The target was Lmo0209, an uncharacterized protein from Listeria monocytogenes, represented by a sequence that may cover only one domain: MITFDQLDTELQALENPNTIKIFRNHGCPDSLDLYGLKIGDLKKIIRREKLTKNHELAVKLIESNNSDLIYLGLLAINPNKITTEQIEKWNIAFRETWSQLTFGLASIVSKRDDALLFAKTWIESDYDLTKSMGWQIYSEHINNLPEAETLLQRAKETLQTETNRTRYSMNGFIITCGIYKDDLHEKAMEAAKSVGKVHVNLGNTACKVPDAISYIEKARNRTK

Its site was largely helical, combining exposed aromatic side chains with patches of lysine and arginine and several loop segments. The starting design was a 72-residue minibinder: SEEEYEQGLDEIFEIVDDASDMTAKQVEEQEDEILDKVFDIQDEKAANKSAHQKLFVQFRAAMLAYGGKEDN

The predicted pose of the binder on its target:
Amino acid sequence: MITFDQLDTELQALENPNTIKIFRNHGCPDSLDLYGLKIGDLKKIIRREKLTKNHELAVKLIESNNSDLIYLGLLAINPNKITTEQIEKWNIAFRETWSQLTFGLASIVSKRDDALLFAKTWIESDYDLTKSMGWQIYSEHINNLPEAETLLQRAKETLQTETNRTRYSMNGFIITCGIYKDDLHEKAMEAAKSVGKVHVNLGNTACKVPDAISYIEKARNRTK
Amino acid sequence: SEEEYEQGLDEIFEIVDDASDMTAKQVEEQEDEILDKVFDIQDEKAANKSAHQKLFVQFRAAMLAYGGKEDN
Repeated sequence: MITFDQLDTELQALENPNTIKIFRNHGCPDSLDLYGLKIGDLKKIIRREKLTKNHELAVKLIESNNSDLIYLGLLAINPNKITTEQIEKWNIAFRETWSQLTFGLASIVSKRDDALLFAKTWIESDYDLTKSMGWQIYSEHINNLPEAETLLQRAKETLQTETNRTRYSMNGFIITCGIYKDDLHEKAMEAAKSVGKVHVNLGNTACKVPDAISYIEKARNRTK
Repeated sequence: SEEEYEQGLDEIFEIVDDASDMTAKQVEEQEDEILDKVFDIQDEKAANKSAHQKLFVQFRAAMLAYGGKEDN
């Protein structure tokens, strides 16, 4: 069974300085080490080493100080084996880091039966990245979300006064409503028009904020 | 199936990895093509509307996580 130190050595050998630069520009804090690995490389390691069957190692990776090792653990961990206490511990650890780690945590939480309880709490957080996770989880659950209309109205009214990465995720929620909720399509288009252009500081990167009206129209025209 | 969904995620993440090597100008020029590829994966790999939507959210969240090259 592969060890933490063997994985650390393997990931270090795959170090990519250009990807490290992009991750730093995107907001990975200097307090975290980086190797600069692509998602595909991490997924290959997960399959080869069967990391989804090694819970102890996945937790060790998540609780390390290297962003690529942390994200490897987040991609590999079994959501059914983690506790609510671990989720909150990791929220606290990641909420002032960067969007890759909070994306990974939100994706894990979203697979749990209690996902919507976390989303409800997290959109009220003082921390930008925690709120962003809450809106991501709500988007992932749009097809079974009784509060969808209320949340859409909240996004319409509050997006432009929200914090940075939260604006991105709220825009994503409007888009998801507009594409996947027929009964909310018109309200999602009205929300997008009312909100107007969504600005997010994405660092010195090529990353873009989707134009909600354009994305909704393209997706809906295609699925007809 | 769960296997088809995970294959869909792998293909989406390859698109994200490729986009992370693009400049802002390249992303702007290719956005429609990138979206068409994502929608094709959703149509092929998603067994239902819920899986279709989850693949889309994963795509958007992953694009936020990886950035891409600066133009300088």

All structures and binding outcomes described here were computed, and none was measured. In the starting model, the binder's first helix lay against target residues K38 to R47, and its second against Y215, K218 and R222. Its third helix ran past the target's Y180, E140, F103 and Y168 before ending in a loop. Each step applied one or two swaps to the incumbent, the best design up to that point.

The first step paired K49R with L64E, both in the third helix, and appeared from the prediction to help binding. The arginine preserved the lysine's contacts with target Y180, adding a hydrogen bond to the I179 backbone and a salt bridge to D182, although it approached the like-charged R220. The glutamate gave up the leucine's contact with target S99, but still lay against R165 and Y168 and now formed a salt bridge with R165. Charge pairing may have contributed, but neither swap was tested alone. Both were carried forward.

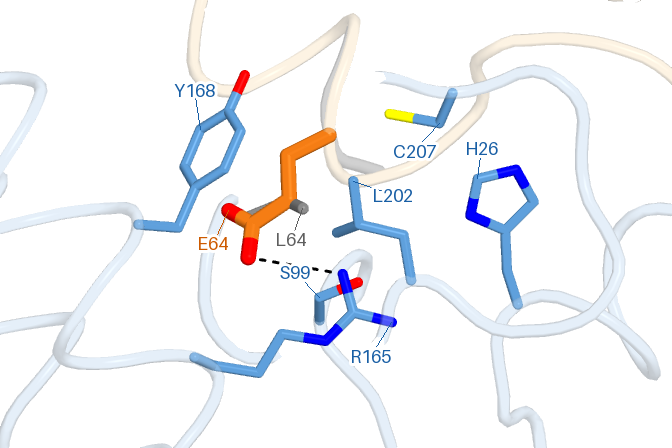
The L64E swap, with the old side chain in gray, the new in orange, and target residues including S99, R165 and Y168 in blue. These views use one predicted model apiece and draw its polar contacts as dashes; only those that persist from model to model count as bonds in the text.

For the variant with F39Y and V57Y, predicted affinity declined sharply. In the second helix, Y39 still met target K218 and R222 but lost the phenylalanine's contact with A219. In the third, Y57 reached beyond the valine's partners, target S139 and E140, to Q136. The first helix also shed contacts, suggesting that added bulk had shifted the binder, though either swap could have been responsible. Both were discarded.

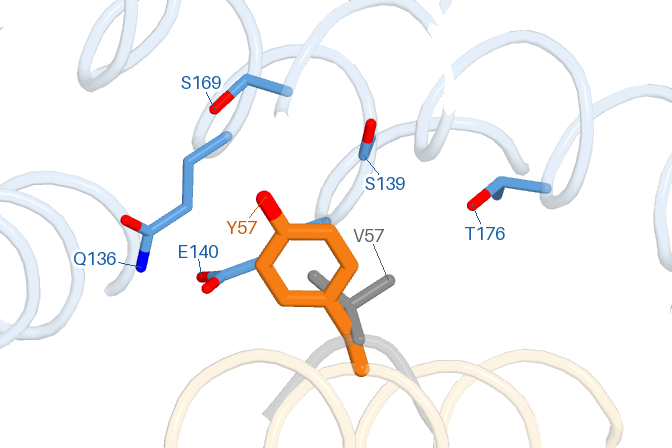
V57Y beside target residues Q136, S139 and E140.

With D43Y, recognition of the target was predicted to continue essentially unaltered. The aspartate, in the second helix, had formed a salt bridge with target R222, whereas the tyrosine found no lasting partner. That bridge seemed dispensable, perhaps because binder D40 also paired with R222. The incumbent was retained.

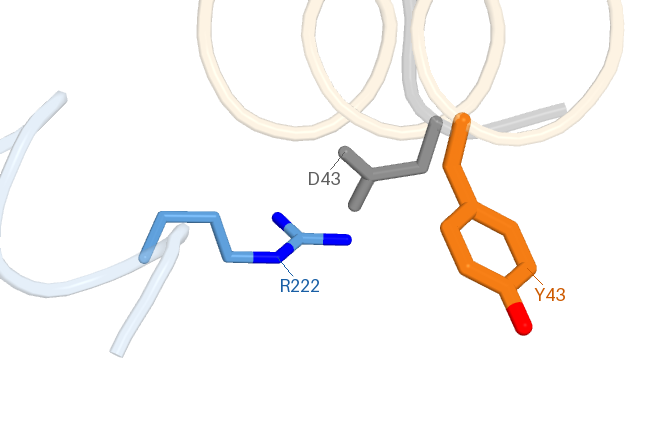
D43Y and target residue R222.

The modelled consequence of R49Q for complex formation was negligible. Glutamine still rested on target Y180, and its backbone bonded to N143, but the arginine's salt bridge to D182 and hydrogen bonds to the I179 and Y180 backbones disappeared. So did the close approach to target R220, so lost attraction and relieved repulsion may have cancelled. Arginine stayed.

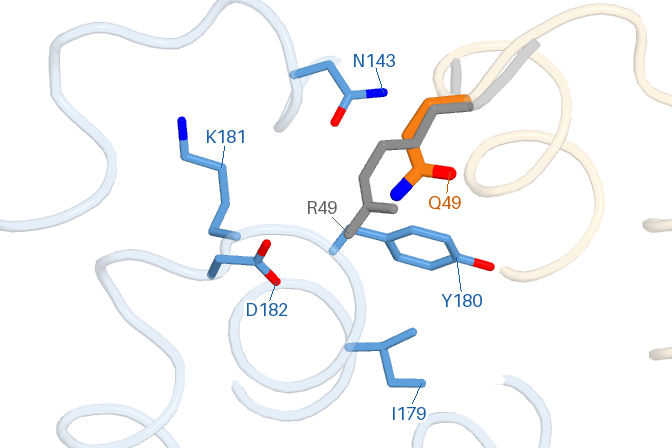
R49Q among target residues N143, I179, Y180 and D182.

Between the incumbent and the A62L variant, neither emerged as the better predicted binder. Alanine and leucine both touched target F103 from the third helix, and the larger side chain found no additional partner, while binder F13 lost its contact with the same ring. Extra hydrophobic bulk seemed merely tolerated, and alanine was kept.

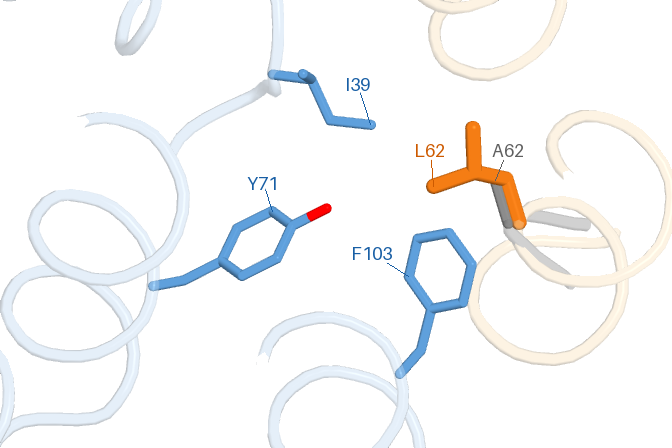
A62L with target residues I39, Y71 and F103.

Y66R, in the binder's terminal loop, was predicted to help binding. Like the tyrosine, the arginine lay against target F23, I39 and Q100. It gave up contact with Y71 and hydrogen bonds to H26 and Q100, but bonded to the target backbone at L37, while neighbouring binder A65 engaged target S99. Arginine plausibly suited this spot because its long stem could preserve packing while its tip reached a backbone carbonyl. This variant became the incumbent.

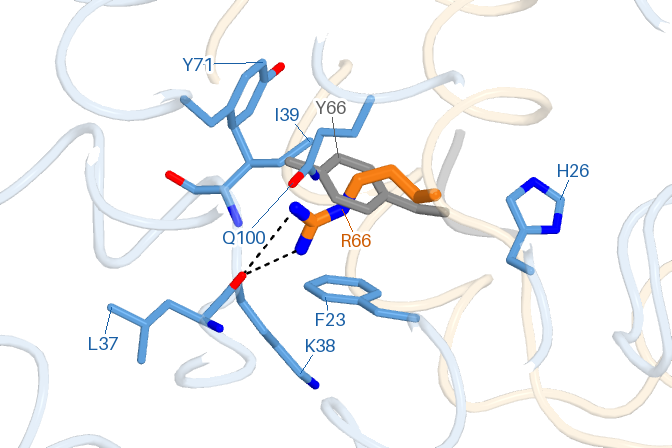
Y66R among target residues F23, L37, I39, Y71 and Q100.

For the A24V variant, computed affinity held steady. Valine in the second helix touched target A206, just as alanine had, so its additional methyl groups apparently found little to bury against this target loop. The swap was not adopted.

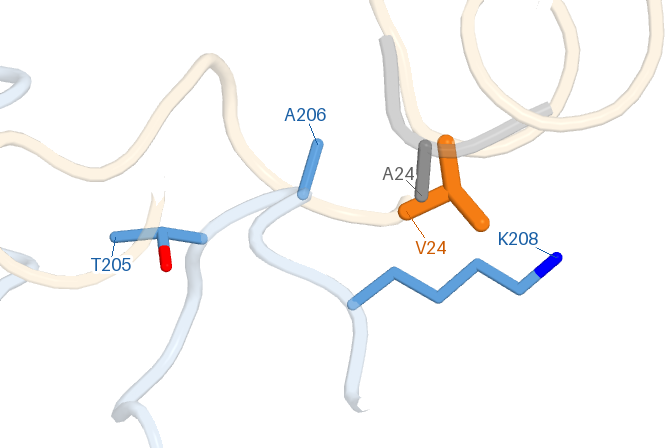
A24V beside target residues T205, A206 and K208.

When E31M was made, predicted recognition of the target deteriorated. The glutamate, in the second helix, had both lain against target Y215 and hydrogen-bonded to it, whereas methionine only grazed Y215 and K218. Nearby, binder L35 and D36 lost their contacts with target K218. Methionine is a poor hydrogen-bond acceptor and may have seated this stretch of helix less well. Glutamate was retained.

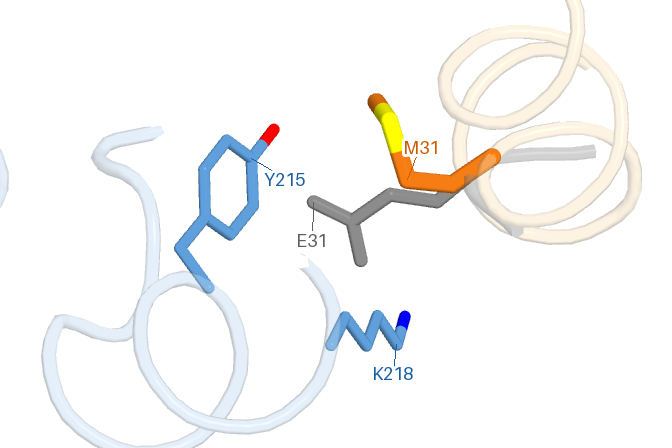
E31M with target residues Y215 and K218.

Combining L35W with R49K made no appreciable difference to modelled complex formation. Tryptophan added target S214 to the leucine's partners, Y215 and K218, while lysine held on to target Y180 without the arginine's bridge to D182 or its proximity to R220. Binder E31 also lost its contacts with target Y215, so their loss was not invariably costly. The swaps may have been individually neutral or may have offset each other, and neither was kept.

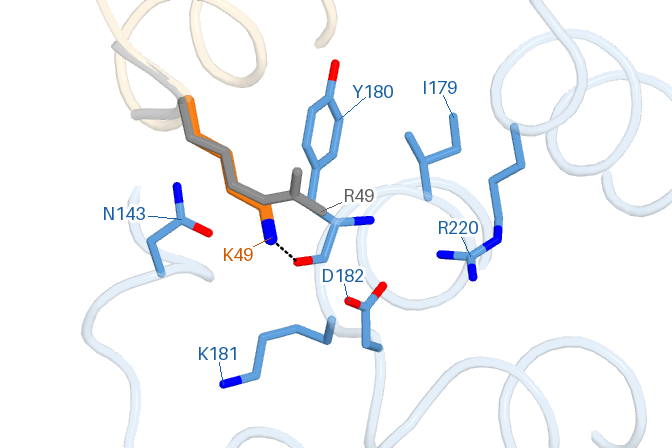
R49K near target residues Y180, D182 and R220.

Of the incumbent and the G68Y variant, the better predicted binder was the variant. The glycine, in the terminal loop, had formed a hydrogen bond between its backbone and that of target A206. Tyrosine instead settled against target C207, while binder K69 lost its own backbone bond to A206 and binder E70 left target N204. Burial of the aromatic ring presumably outweighed these losses, and the swap was carried forward.

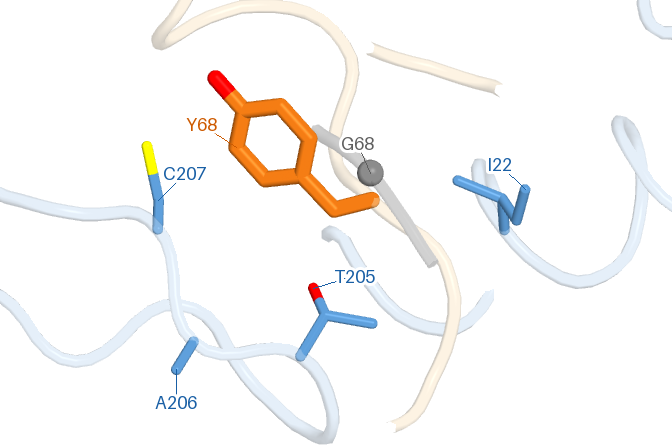
G68Y beside target residues I22, A206 and C207.

Q53H appeared in the prediction to hurt binding slightly. From the third helix, glutamine had hydrogen-bonded to target N143 and to the backbones of S139 and E140. Histidine preserved most of this arrangement but lost the S139 bond and a contact with target T176, and binder R49 came away from target Y180. A rigid ring may have fitted this polar niche less easily than a flexible amide. Glutamine stayed.

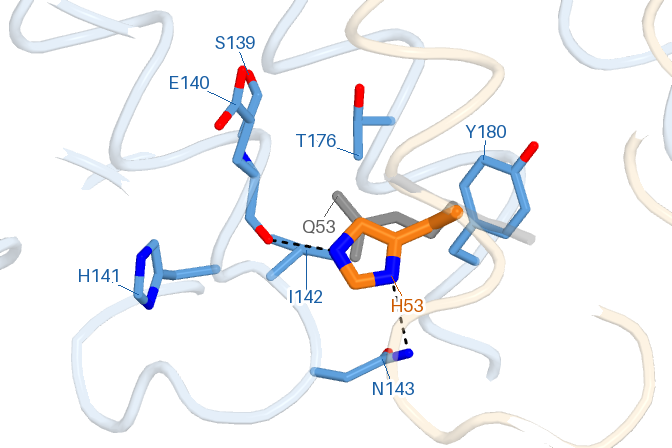
Q53H among target residues S139, E140, N143, T176 and Y180.

For the variant carrying F56I and G67L, predicted affinity fell steeply. The phenylalanine in the third helix had spanned target I175, I179, Y180 and Y215, of which isoleucine reached only Y215. In the loop, leucine gained contact with target A206 and C207 and bonded through its backbone to H26, where glycine had made only glancing contact. An underfilled hydrophobic pocket was a likely cause, although lost glycine flexibility could not be excluded. The incumbent stood.

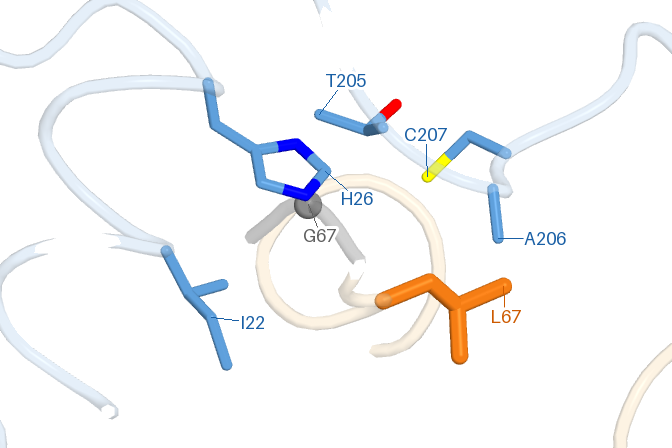
G67L with target residues H26, A206 and C207.

With K69D, recognition was predicted to deteriorate slightly. Both side chains touched target I22 from the terminal loop, and aspartate added a hydrogen bond to target N18, so the local contacts did not explain the result. Losses elsewhere, including the backbone hydrogen bond from binder R60 to target Y168, may have mattered. Lysine was kept.

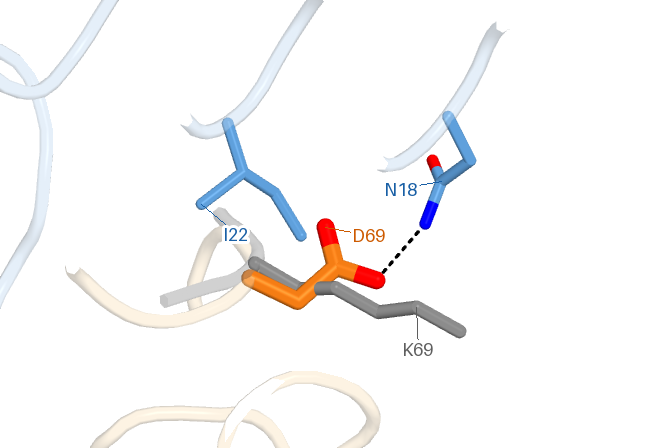
K69D beside target residues N18 and I22.

The joint consequence of S50T and V57Q, both in the third helix, was a loss in predicted binding. Threonine hydrogen-bonded to target N143, which serine had scarcely reached, and glutamine retained the valine's contacts with target S139 and E140. However, binder Q53 lost its bond to the target E140 backbone, and binder F56 parted from target I175. A larger residue at position 57 may have disturbed its neighbours, which would be consistent with the V57Y result, but neither swap at that position was made alone. The pair was rejected.

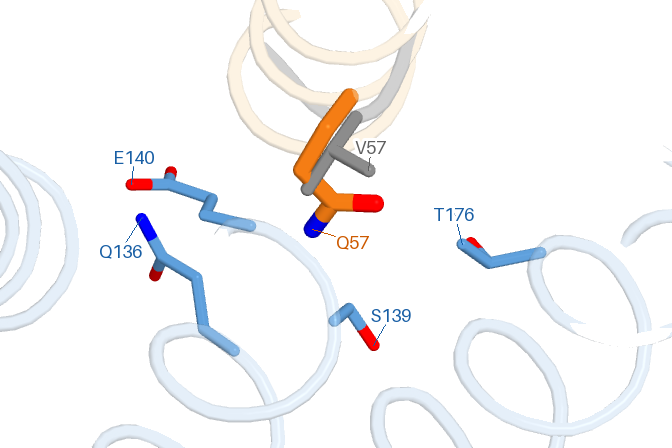
V57Q among target residues Q136, S139, E140 and T176.

Between the incumbent and the E64M variant, predicted binding favored neither. Methionine relinquished the glutamate's salt bridge with target R165 but preserved its backbone hydrogen bonds and contact with Y168, and also reached target L202 and C207. Hydrophobic packing apparently compensated for the lost charge pair, and glutamate remained.

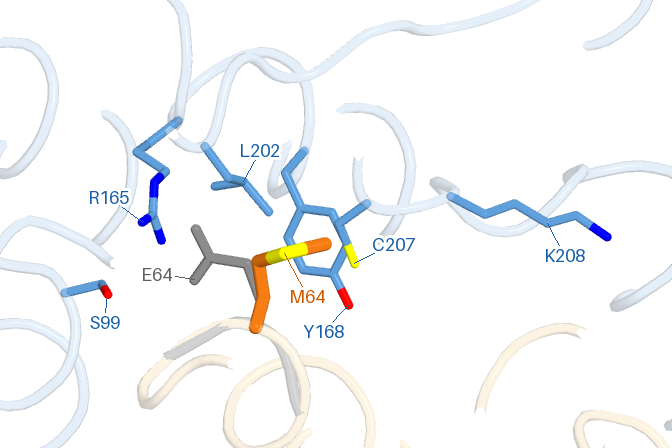
E64M with target residues R165, Y168, L202 and C207.

The best design overall carried K49R, L64E, Y66R and G68Y, and was predicted to bind far better than the starting design, with a confidently modelled interface. Its sequence was: SEEEYEQGLDEIFEIVDDASDMTAKQVEEQEDEILDKVFDIQDEKAANRSAHQKLFVQFRAAMEARGYKEDN

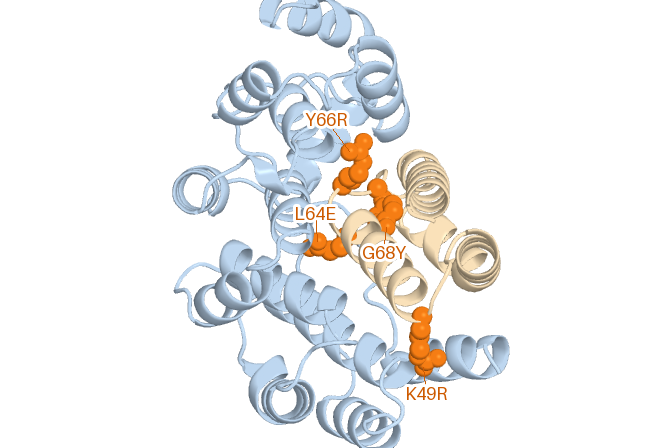
The whole final complex, with the target in pale blue, the binder in pale orange, and side chains that differ from the start as orange spheres.

Taken together, the predictions favored a binder whose third helix carried the centre of the interface, with a large aromatic residue at position 56 against target I175, I179, Y180 and Y215, a flexible amide at 53, and a compact side chain at 57. The evidence for binder positions 56 and 57 came only from paired swaps. In the second helix, glutamate at 31 was preferred to methionine opposite target Y215. The gains attributable to single swaps lay in the terminal loop, where arginine at 66 reached the target backbone and tyrosine at 68 covered target C207. Binder F13 and the acidic residues facing target K38, K43 and R47 also formed part of the interface, but were never varied.

The predictions were more permissive at binder position 49, which accepted arginine or glutamine, and at 64, which accepted either a charge partner for target R165 or a flexible hydrophobic chain. They gave no reward for extra bulk at binder positions 24, 43 or 62. They weighed slightly against histidine at 53 and aspartate at 69, and more heavily against the combinations that enlarged residue 57 or replaced both F56 and G67.